The target is an anti-sigma factor antagonist from a Rhodospirillaceae bacterium.

Target sequence: MEMNLEEVGSISRFILNGKLDAKGAEQIELRFTAAVSGRTKVAIDLAAVDYISSIGIRILVVAGKTVARRGGKLVMFSASETVAKILMAAGVTDFLPLLEDWAAASQSFA

Starting minibinder: DEDEDEDELESEEERELFEFFMRSLTRKVRKFKRNHGNVTKEEFEEYAARQLFAALTRYLWNSPDDLSREAFERLVDLILKFIEDILNQ

Backbone model:
Amino acid sequence: MEMNLEEVGSISRFILNGKLDAKGAEQIELRFTAAVSGRTKVAIDLAAVDYISSIGIRILVVAGKTVARRGGKLVMFSASETVAKILMAAGVTDFLPLLEDWAAASQSFA
Amino acid sequence: DEDEDEDELESEEERELFEFFMRSLTRKVRKFKRNHGNVTKEEFEEYAARQLFAALTRYLWNSPDDLSREAFERLVDLILKFIEDILNQ
């Protein structure tokens, strides 16, 4: 699992690549959590994410909660059909918007 | 070895939380079976997993404290094991 951070205007775009499972989380969690901390417009790019486990769900929910506590917003976008179904089934989309693409994600902060 | 399962929960708080989710699931599963009649094993697994993980997600979102990665993994493993045990009845 790799993570790249791209600042696009005031929005922090987190580009994830690989599997967000127990091992993937171990590889990025410290850096991801630190980078999300202190940001208020966070967009998680899931286009290159092959799979997400319960541990990956925890990471996203905790990050979203951290951003929300600061008065900000965390959204996700471009998930595969498989990943989207997992996120919906686990109830993540009740709290964190899952959007179609970057255009939708960036507009959600307008 | 059955004694390994008791070592999966690190604290009394984790044990109490697990028991709360299990009681809630039992009620929802009984209601689901009553309302949907003949249910495949796969349909039951999907429903049970969805209910438990949605409840856990809501708990994480609303809690002032975050579960550690390790505590969360332990709870998830126990939830999945519980679902499997129900299916073998």

All structures and outcomes here were computed, and none rests on a binding measurement.

## Trial 1

Mutating the binder's Trp61 to Met and Ser68 to Glu made the design rank far worse, with no reliable binding pose predicted. Trp61, in helix 3, had rested against the target's Val61, Gly64, Lys65, Ala68, Phe95 and Leu96, whereas loop residue Ser68 only grazed target Arg58. A slim methionine probably could not replace the broad ring across that largely nonpolar patch. The starting sequence remained the working design.

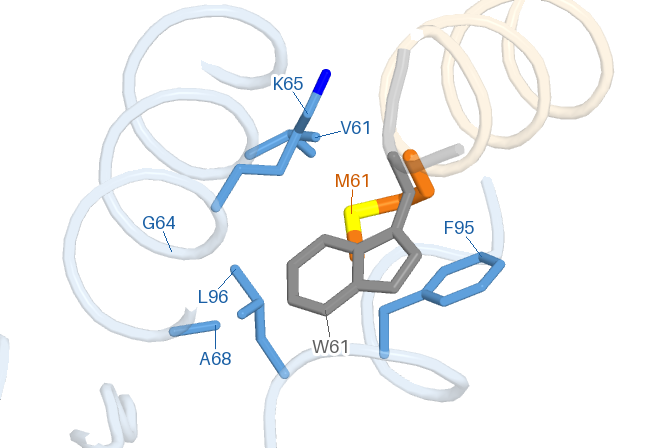
Binder Trp61 to Met near target Val61, Lys65, Phe95 and Leu96, with the old side chain gray, the new one orange and target residues blue. Dashes in these pictures mark polar contacts in a single prediction; the text counts only contacts that most of the models share.

## Trial 2

With Arg50 to Ala and Thr57 to Met, both in helix 3, the binder ranked about level, and neither mutation was kept. Alanine hardly reached target Ala89, which arginine had leaned on. Thr57 had hydrogen-bonded to the backbone of target Ala90 and touched Val92 and Phe95; methionine kept Val92 and reached the target's Ser54 and Ile57 instead. The new packing may have offset the losses.

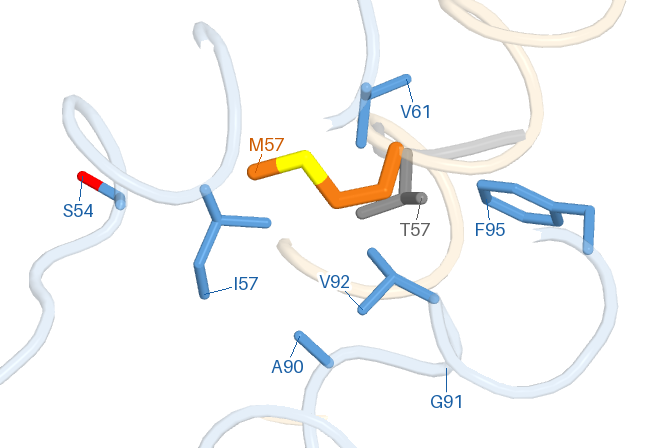
Binder Thr57 to Met among target Ser54, Ile57, Ala90, Val92 and Phe95.

## Trial 3

Arg50 to Val, Asp66 to Glu, Ser68 to Gly and Arg69 to Lys ranked worse together and were dropped. Loop residue Asp66 had touched target Val62 and formed a salt bridge with Lys65. The longer glutamate held neither, suggesting that reach mattered as well as charge. Val50 also loosened contact with target Ala89, although Lys69 settled against target Arg58.

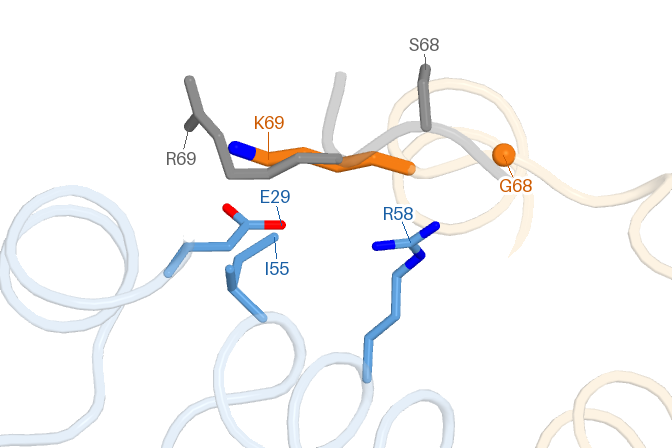
Binder Arg69 to Lys and Ser68 to Gly beside target Glu29, Ile55 and Arg58.

## Trial 4

The binder ranked far better with Asp1 to Ser, Phe53 to Leu, Asp66 to Asn and Phe72 to Trp, and this became the working design.

In helix 4, Phe72 had lain against the target's Ser54, Ile55 and Arg58. Tryptophan gave up Ile55 but added a hydrogen bond to the Ser54 backbone, something a phenyl ring cannot donate. Leu53 kept target Ala90 and gained Ser54. Asn66 replaced the salt bridge to target Lys65 with a hydrogen bond, and the backbone of binder Asp65 bonded to that lysine too. Position 1 stayed clear of the target. No single mutation could be credited.

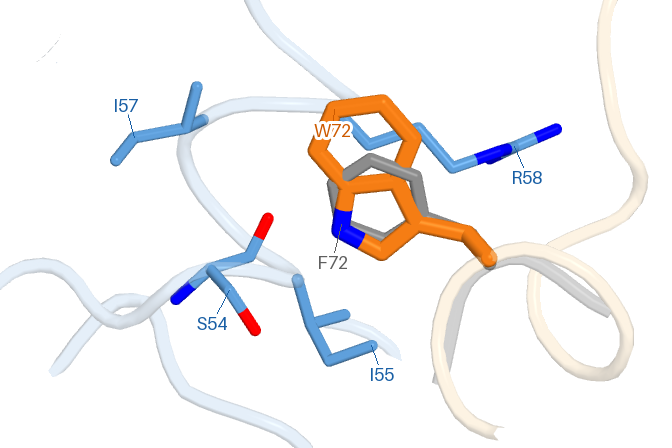
Binder Phe72 to Trp with target Ser54, Ile55, Ile57 and Arg58.

## Trial 5

Ala54 to Ile with Ser63 to Asp ranked worse, so both were discarded. Like alanine, the larger Ile54 only skimmed the target around Ala89 to Gly91. Asp63 lost the backbone hydrogen bonds that serine had made to the target's Lys65 and Arg69. Binder residues Arg50, Leu53 and Leu60 each lost some packing, and the binder's Arg69 came near the like-charged target Arg58, suggesting a less comfortable fit overall.

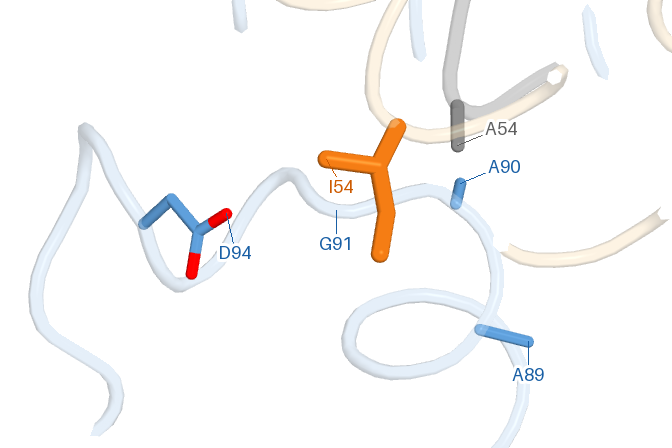
Binder Ala54 to Ile near target Ala89, Ala90, Gly91 and Asp94.

## Trial 6

A far worse ranking followed Leu60 to His and Glu73 to Asp, and the working design stood. Leu60, in helix 3, had covered the target's Arg58, Val61 and Val62. Histidine kept Val61 and a backbone hydrogen bond to Lys65 but lost the rest, while binder Trp61 slipped off Val61. Asp73 still touched target Ile55, so the likelier cause was a flat, polar ring fitting poorly where a branched hydrocarbon had been.

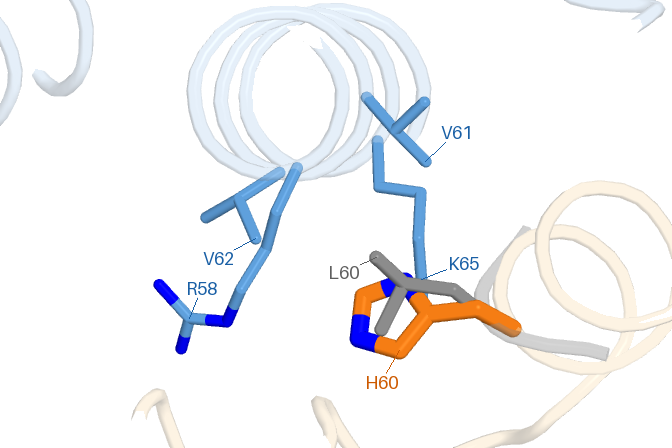
Binder Leu60 to His against target Arg58, Val61, Val62 and Lys65.

## Trial 7

Leu53 to Phe, Leu60 to Phe, Ser68 to Ile and Glu73 to Ala ranked far worse and were set aside. No dependable pose emerged, leaving no new contacts to inspect. Phe53 had been accommodated in the starting binder. Phe60 was more suspect, since the target's Val61 and Val62 may need leucine's shape as well as its hydrophobicity.

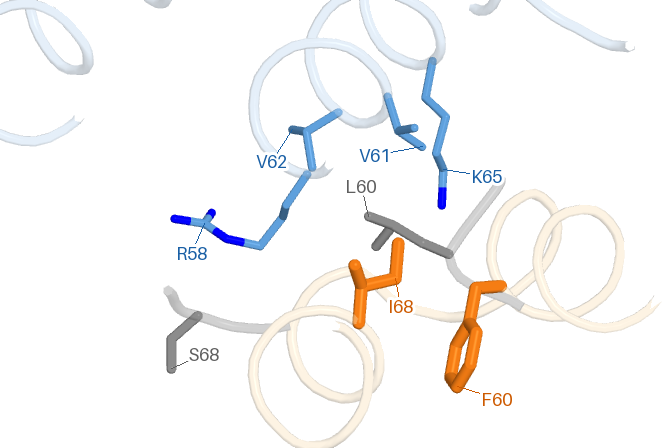
Binder Leu60 to Phe and Ser68 to Ile near target Arg58, Val61, Val62 and Lys65.

## Trial 8

Combining Arg58 to Trp, Pro64 to Gln, Asp65 to Gln and Leu67 to Asp left the binder ranking far worse, and none was retained. Trp58 still touched target Phe95 but could not keep arginine's salt bridge to Asp94. In the loop, the glutamines lost backbone hydrogen bonds to the target's Arg69 and Lys65. Asp67 gained a salt bridge to Lys65, but binder Asn66 let go of the target. The new charge pair apparently could not make up for a disturbed loop.

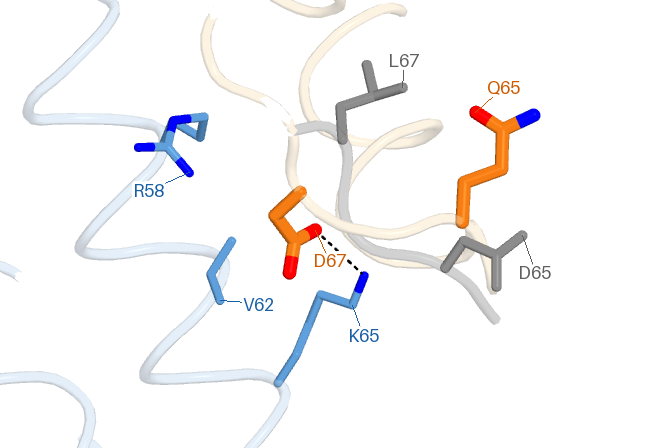
Binder Leu67 to Asp and Asp65 to Gln beside target Arg58, Val62 and Lys65.

## Trial 9

Thr57 to Phe, Arg58 to Phe, Trp61 to Val and Arg69 to Tyr also ranked far worse and were rejected. Phe57 touched more of the target than threonine had, but lost the hydrogen bond to Ala90. The small Val61 kept only target Phe95 from tryptophan's wide footprint, Phe58 made no lasting contact, and Tyr69 gave up a salt bridge to target Glu29. Extra aromatic surface did not seem to repay these losses.

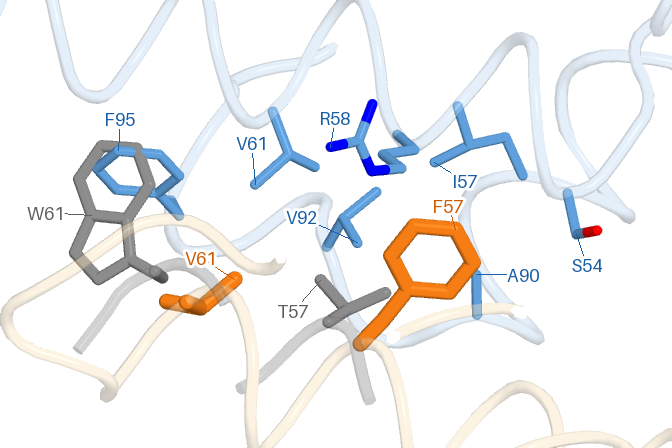
Binder Thr57 to Phe and Trp61 to Val among target Ile57, Val61, Ala90, Val92 and Phe95.

## Trial 10

The pair Ala54 to Trp and Glu73 to Met ranked worse and was not carried forward. Even tryptophan only brushed the target near Ala89 to Gly91 and Asp94, while Met73 touched target Ile55 as glutamate had. Binder Trp72 actually gained a hydrogen bond to target Ser54, so the contacts did not explain the decline.

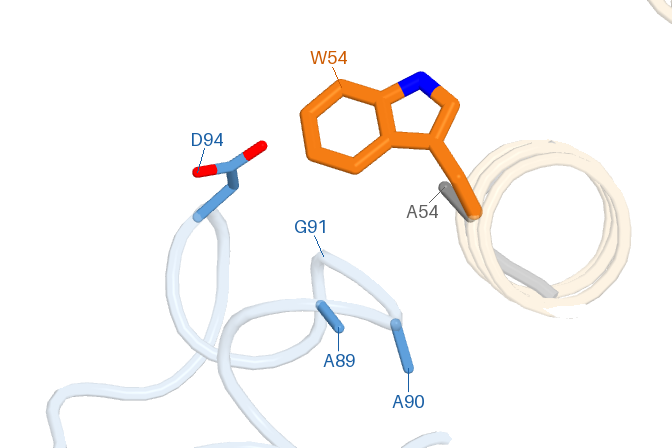
Binder Ala54 to Trp near target Ala89, Ala90, Gly91 and Asp94.

## Trial 11

Carrying Ala54 to Gly, Leu60 to Ala, Leu67 to Met and Ser68 to Leu, the binder ranked far worse and could not be placed reliably on the target. Alanine at 60 presumably left the target's Val61 and Val62 uncovered, and glycine may have weakened helix 3 by making its backbone more flexible. The working design was unchanged.

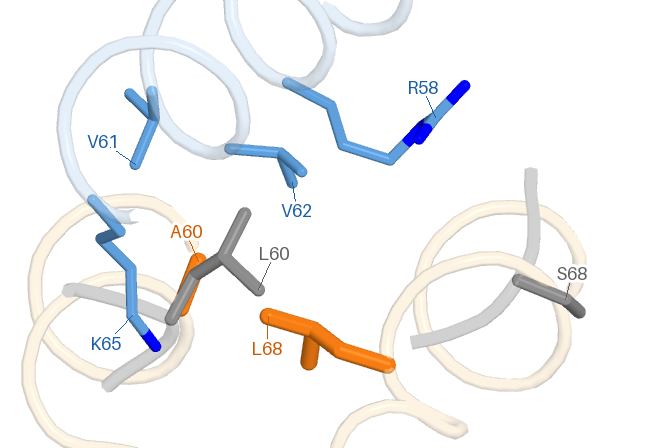
Binder Leu60 to Ala and Ser68 to Leu near target Arg58, Val61, Val62 and Lys65.

## Trial 12

Thr57 to Ile, Leu60 to Glu, Ser63 to Asp and Ser68 to Thr ranked far worse, and all were dropped. Isoleucine found nonpolar contacts but had no hydroxyl to bond with target Ala90. Glu60 formed a salt bridge with target Lys65 but lost Arg58 and placed a charge beside Val61 and Val62, where shedding water was probably costly. Binder Trp61 again lost target Val61. This time Asp63 kept its backbone hydrogen bonds.

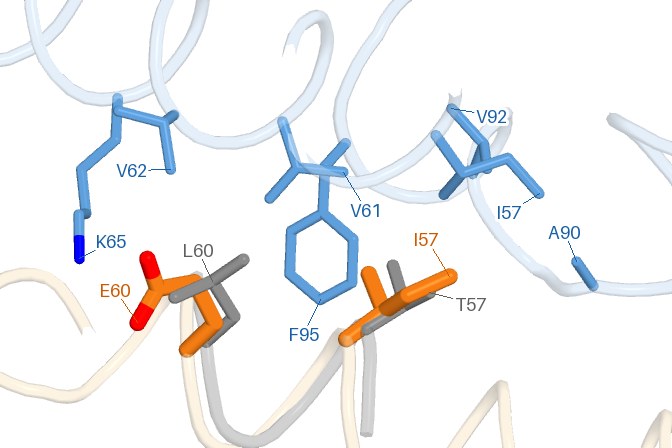
Binder Thr57 to Ile and Leu60 to Glu with target Ile57, Val61, Val62, Lys65 and Ala90.

## Trial 13

With Thr57 to Asp and Leu67 to Tyr, the design ranked far worse and lacked a trustworthy pose, so neither was kept. Aspartate would have put a negative charge near the target's nonpolar Val92 and Phe95, with no hydrogen to donate to the Ala90 backbone. Tyrosine may also have disturbed the loop where Leu67's backbone had bonded to target Arg58.

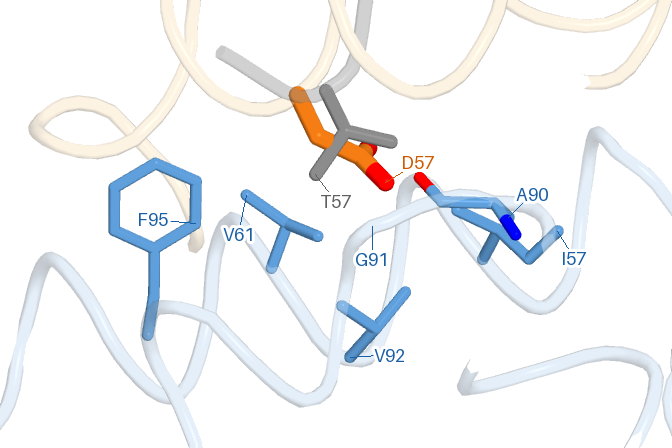
Binder Thr57 to Asp, laid onto the earlier design's pose, near target Ala90, Val92 and Phe95.

## Trial 14

Asp7 to Gly, Thr57 to Asn, Asn66 to Asp and Glu73 to Asp ranked far worse and were abandoned. Asn57 preserved the hydrogen bond to target Ala90 but lost Phe95, hinting that threonine's methyl group mattered too. Asp66 restored the salt bridge to target Lys65, but Asp73 hardly reached target Ile55 and binder Trp72 lost its bond to the target's Ser54 backbone. Gly7 made no lasting contact, though it could have loosened helix 1.

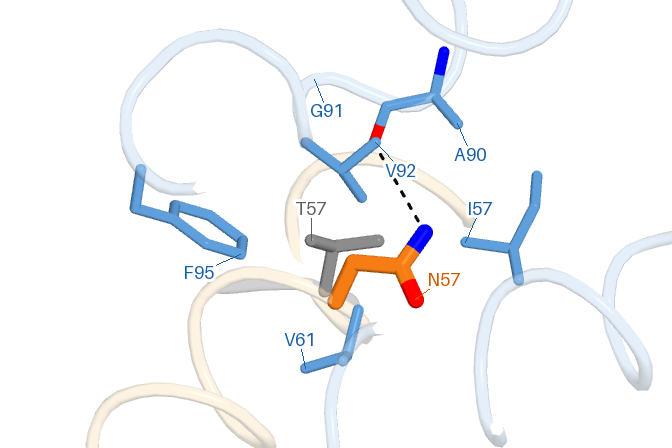
Binder Thr57 to Asn near target Ala90, Val92 and Phe95.

## Trial 15

Arg50 to Glu and Ile79 to Gly ranked better, and both joined the working design. Glu50 leaned on target Ala89 just as arginine had, and position 79, in helix 4, had no stable target contact before or after. The visible gain lay elsewhere, with binder Trp72 now reaching target Ile57. A small adjustment of helix 4 might account for that, but the mutations were not tested separately.

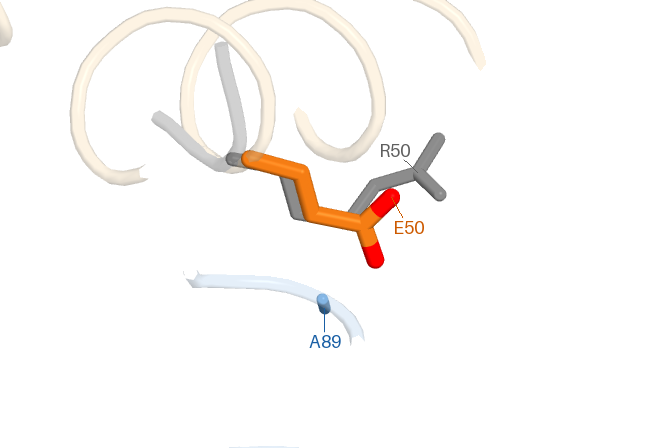
Binder Arg50 to Glu beside target Ala89.

## Trial 16

The ranking was essentially unchanged by Thr40 to Ser, Leu56 to Met, Asn66 to Asp and Trp72 to Tyr, so the working design stayed. Tyrosine, another aromatic hydrogen-bond donor, kept the bond to the target's Ser54 backbone while trading Ile57 for Ile55. Asp66 regained the salt bridge to target Lys65 as binder Asp65 lost its backbone bond there. Positions 40 and 56 remained off the interface.

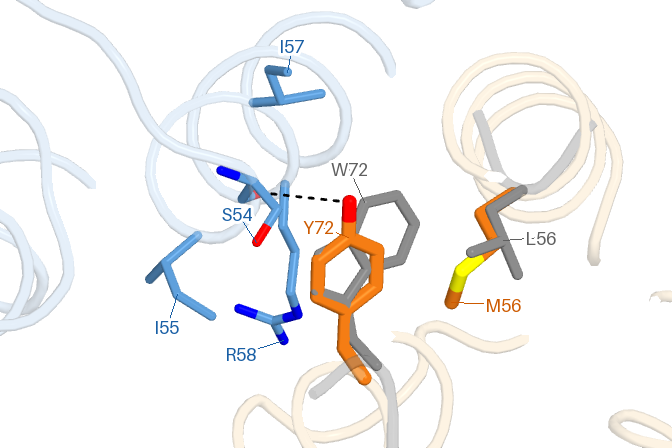
Binder Trp72 to Tyr and Leu56 to Met, shown with target Ser54, Ile55, Ile57 and Arg58.

## Trial 17

Leu67 to Ile with Glu73 to Asp ranked about the same and was not adopted. Ile67 kept the backbone hydrogen bond to target Arg58, and Asp73 still touched target Ile55. This tolerance suggested that Asp73 was not the main problem in trials 6 and 14, pointing in trial 6 to His60.

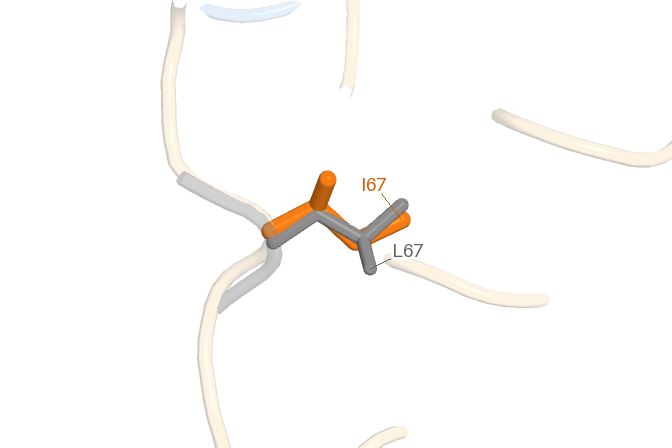
Binder Leu67 to Ile, with no target residue close enough to be drawn.

## What the predictions favor

The best design came from trial 15 and ranked far better than the start, with a confidently predicted interface. It carried Asp1 to Ser, Arg50 to Glu, Phe53 to Leu, Asp66 to Asn, Phe72 to Trp and Ile79 to Gly.

Final sequence: SEDEDEDELESEEERELFEFFMRSLTRKVRKFKRNHGNVTKEEFEEYAAEQLLAALTRYLWNSPDNLSREAWERLVDLGLKFIEDILNQ

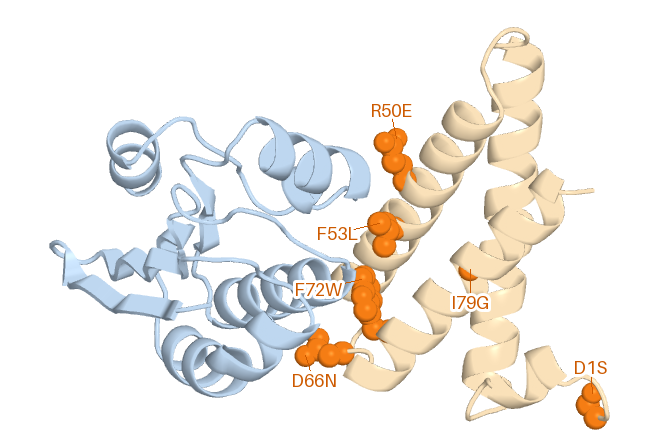
The final complex, with the target pale blue, the binder pale orange and side chains that differ from the start as orange spheres.

Mutations always came in groups, so preferences at individual positions are inferences. In helix 3, the predictions favored Leu60 over the target's Val61 and Val62, and the broad Trp61 across the patch reaching Phe95 and Leu96. Every design replacing either ranked far worse. Thr57 suited the target's Ala90, Val92 and Phe95 by combining a hydroxyl with nonpolar surface, and only methionine substituted without a decline.

In helix 4, position 72 favored an aromatic ring able to donate a hydrogen bond to the target's Ser54 backbone, either tryptophan or tyrosine. Binder Arg69 supplied a positive partner for target Glu29. The loop from 63 to 67 held the target's Arg58, Lys65 and Arg69 largely through its backbone, and did best with Pro64 retained, a short Asn or Asp at 66, and Leu or Ile at 67.

The predictions argued against negative charge at binder positions 57 and 60, smaller side chains at 61, extra bulk at 54, and new salt bridges that came at the expense of existing packing or backbone hydrogen bonds.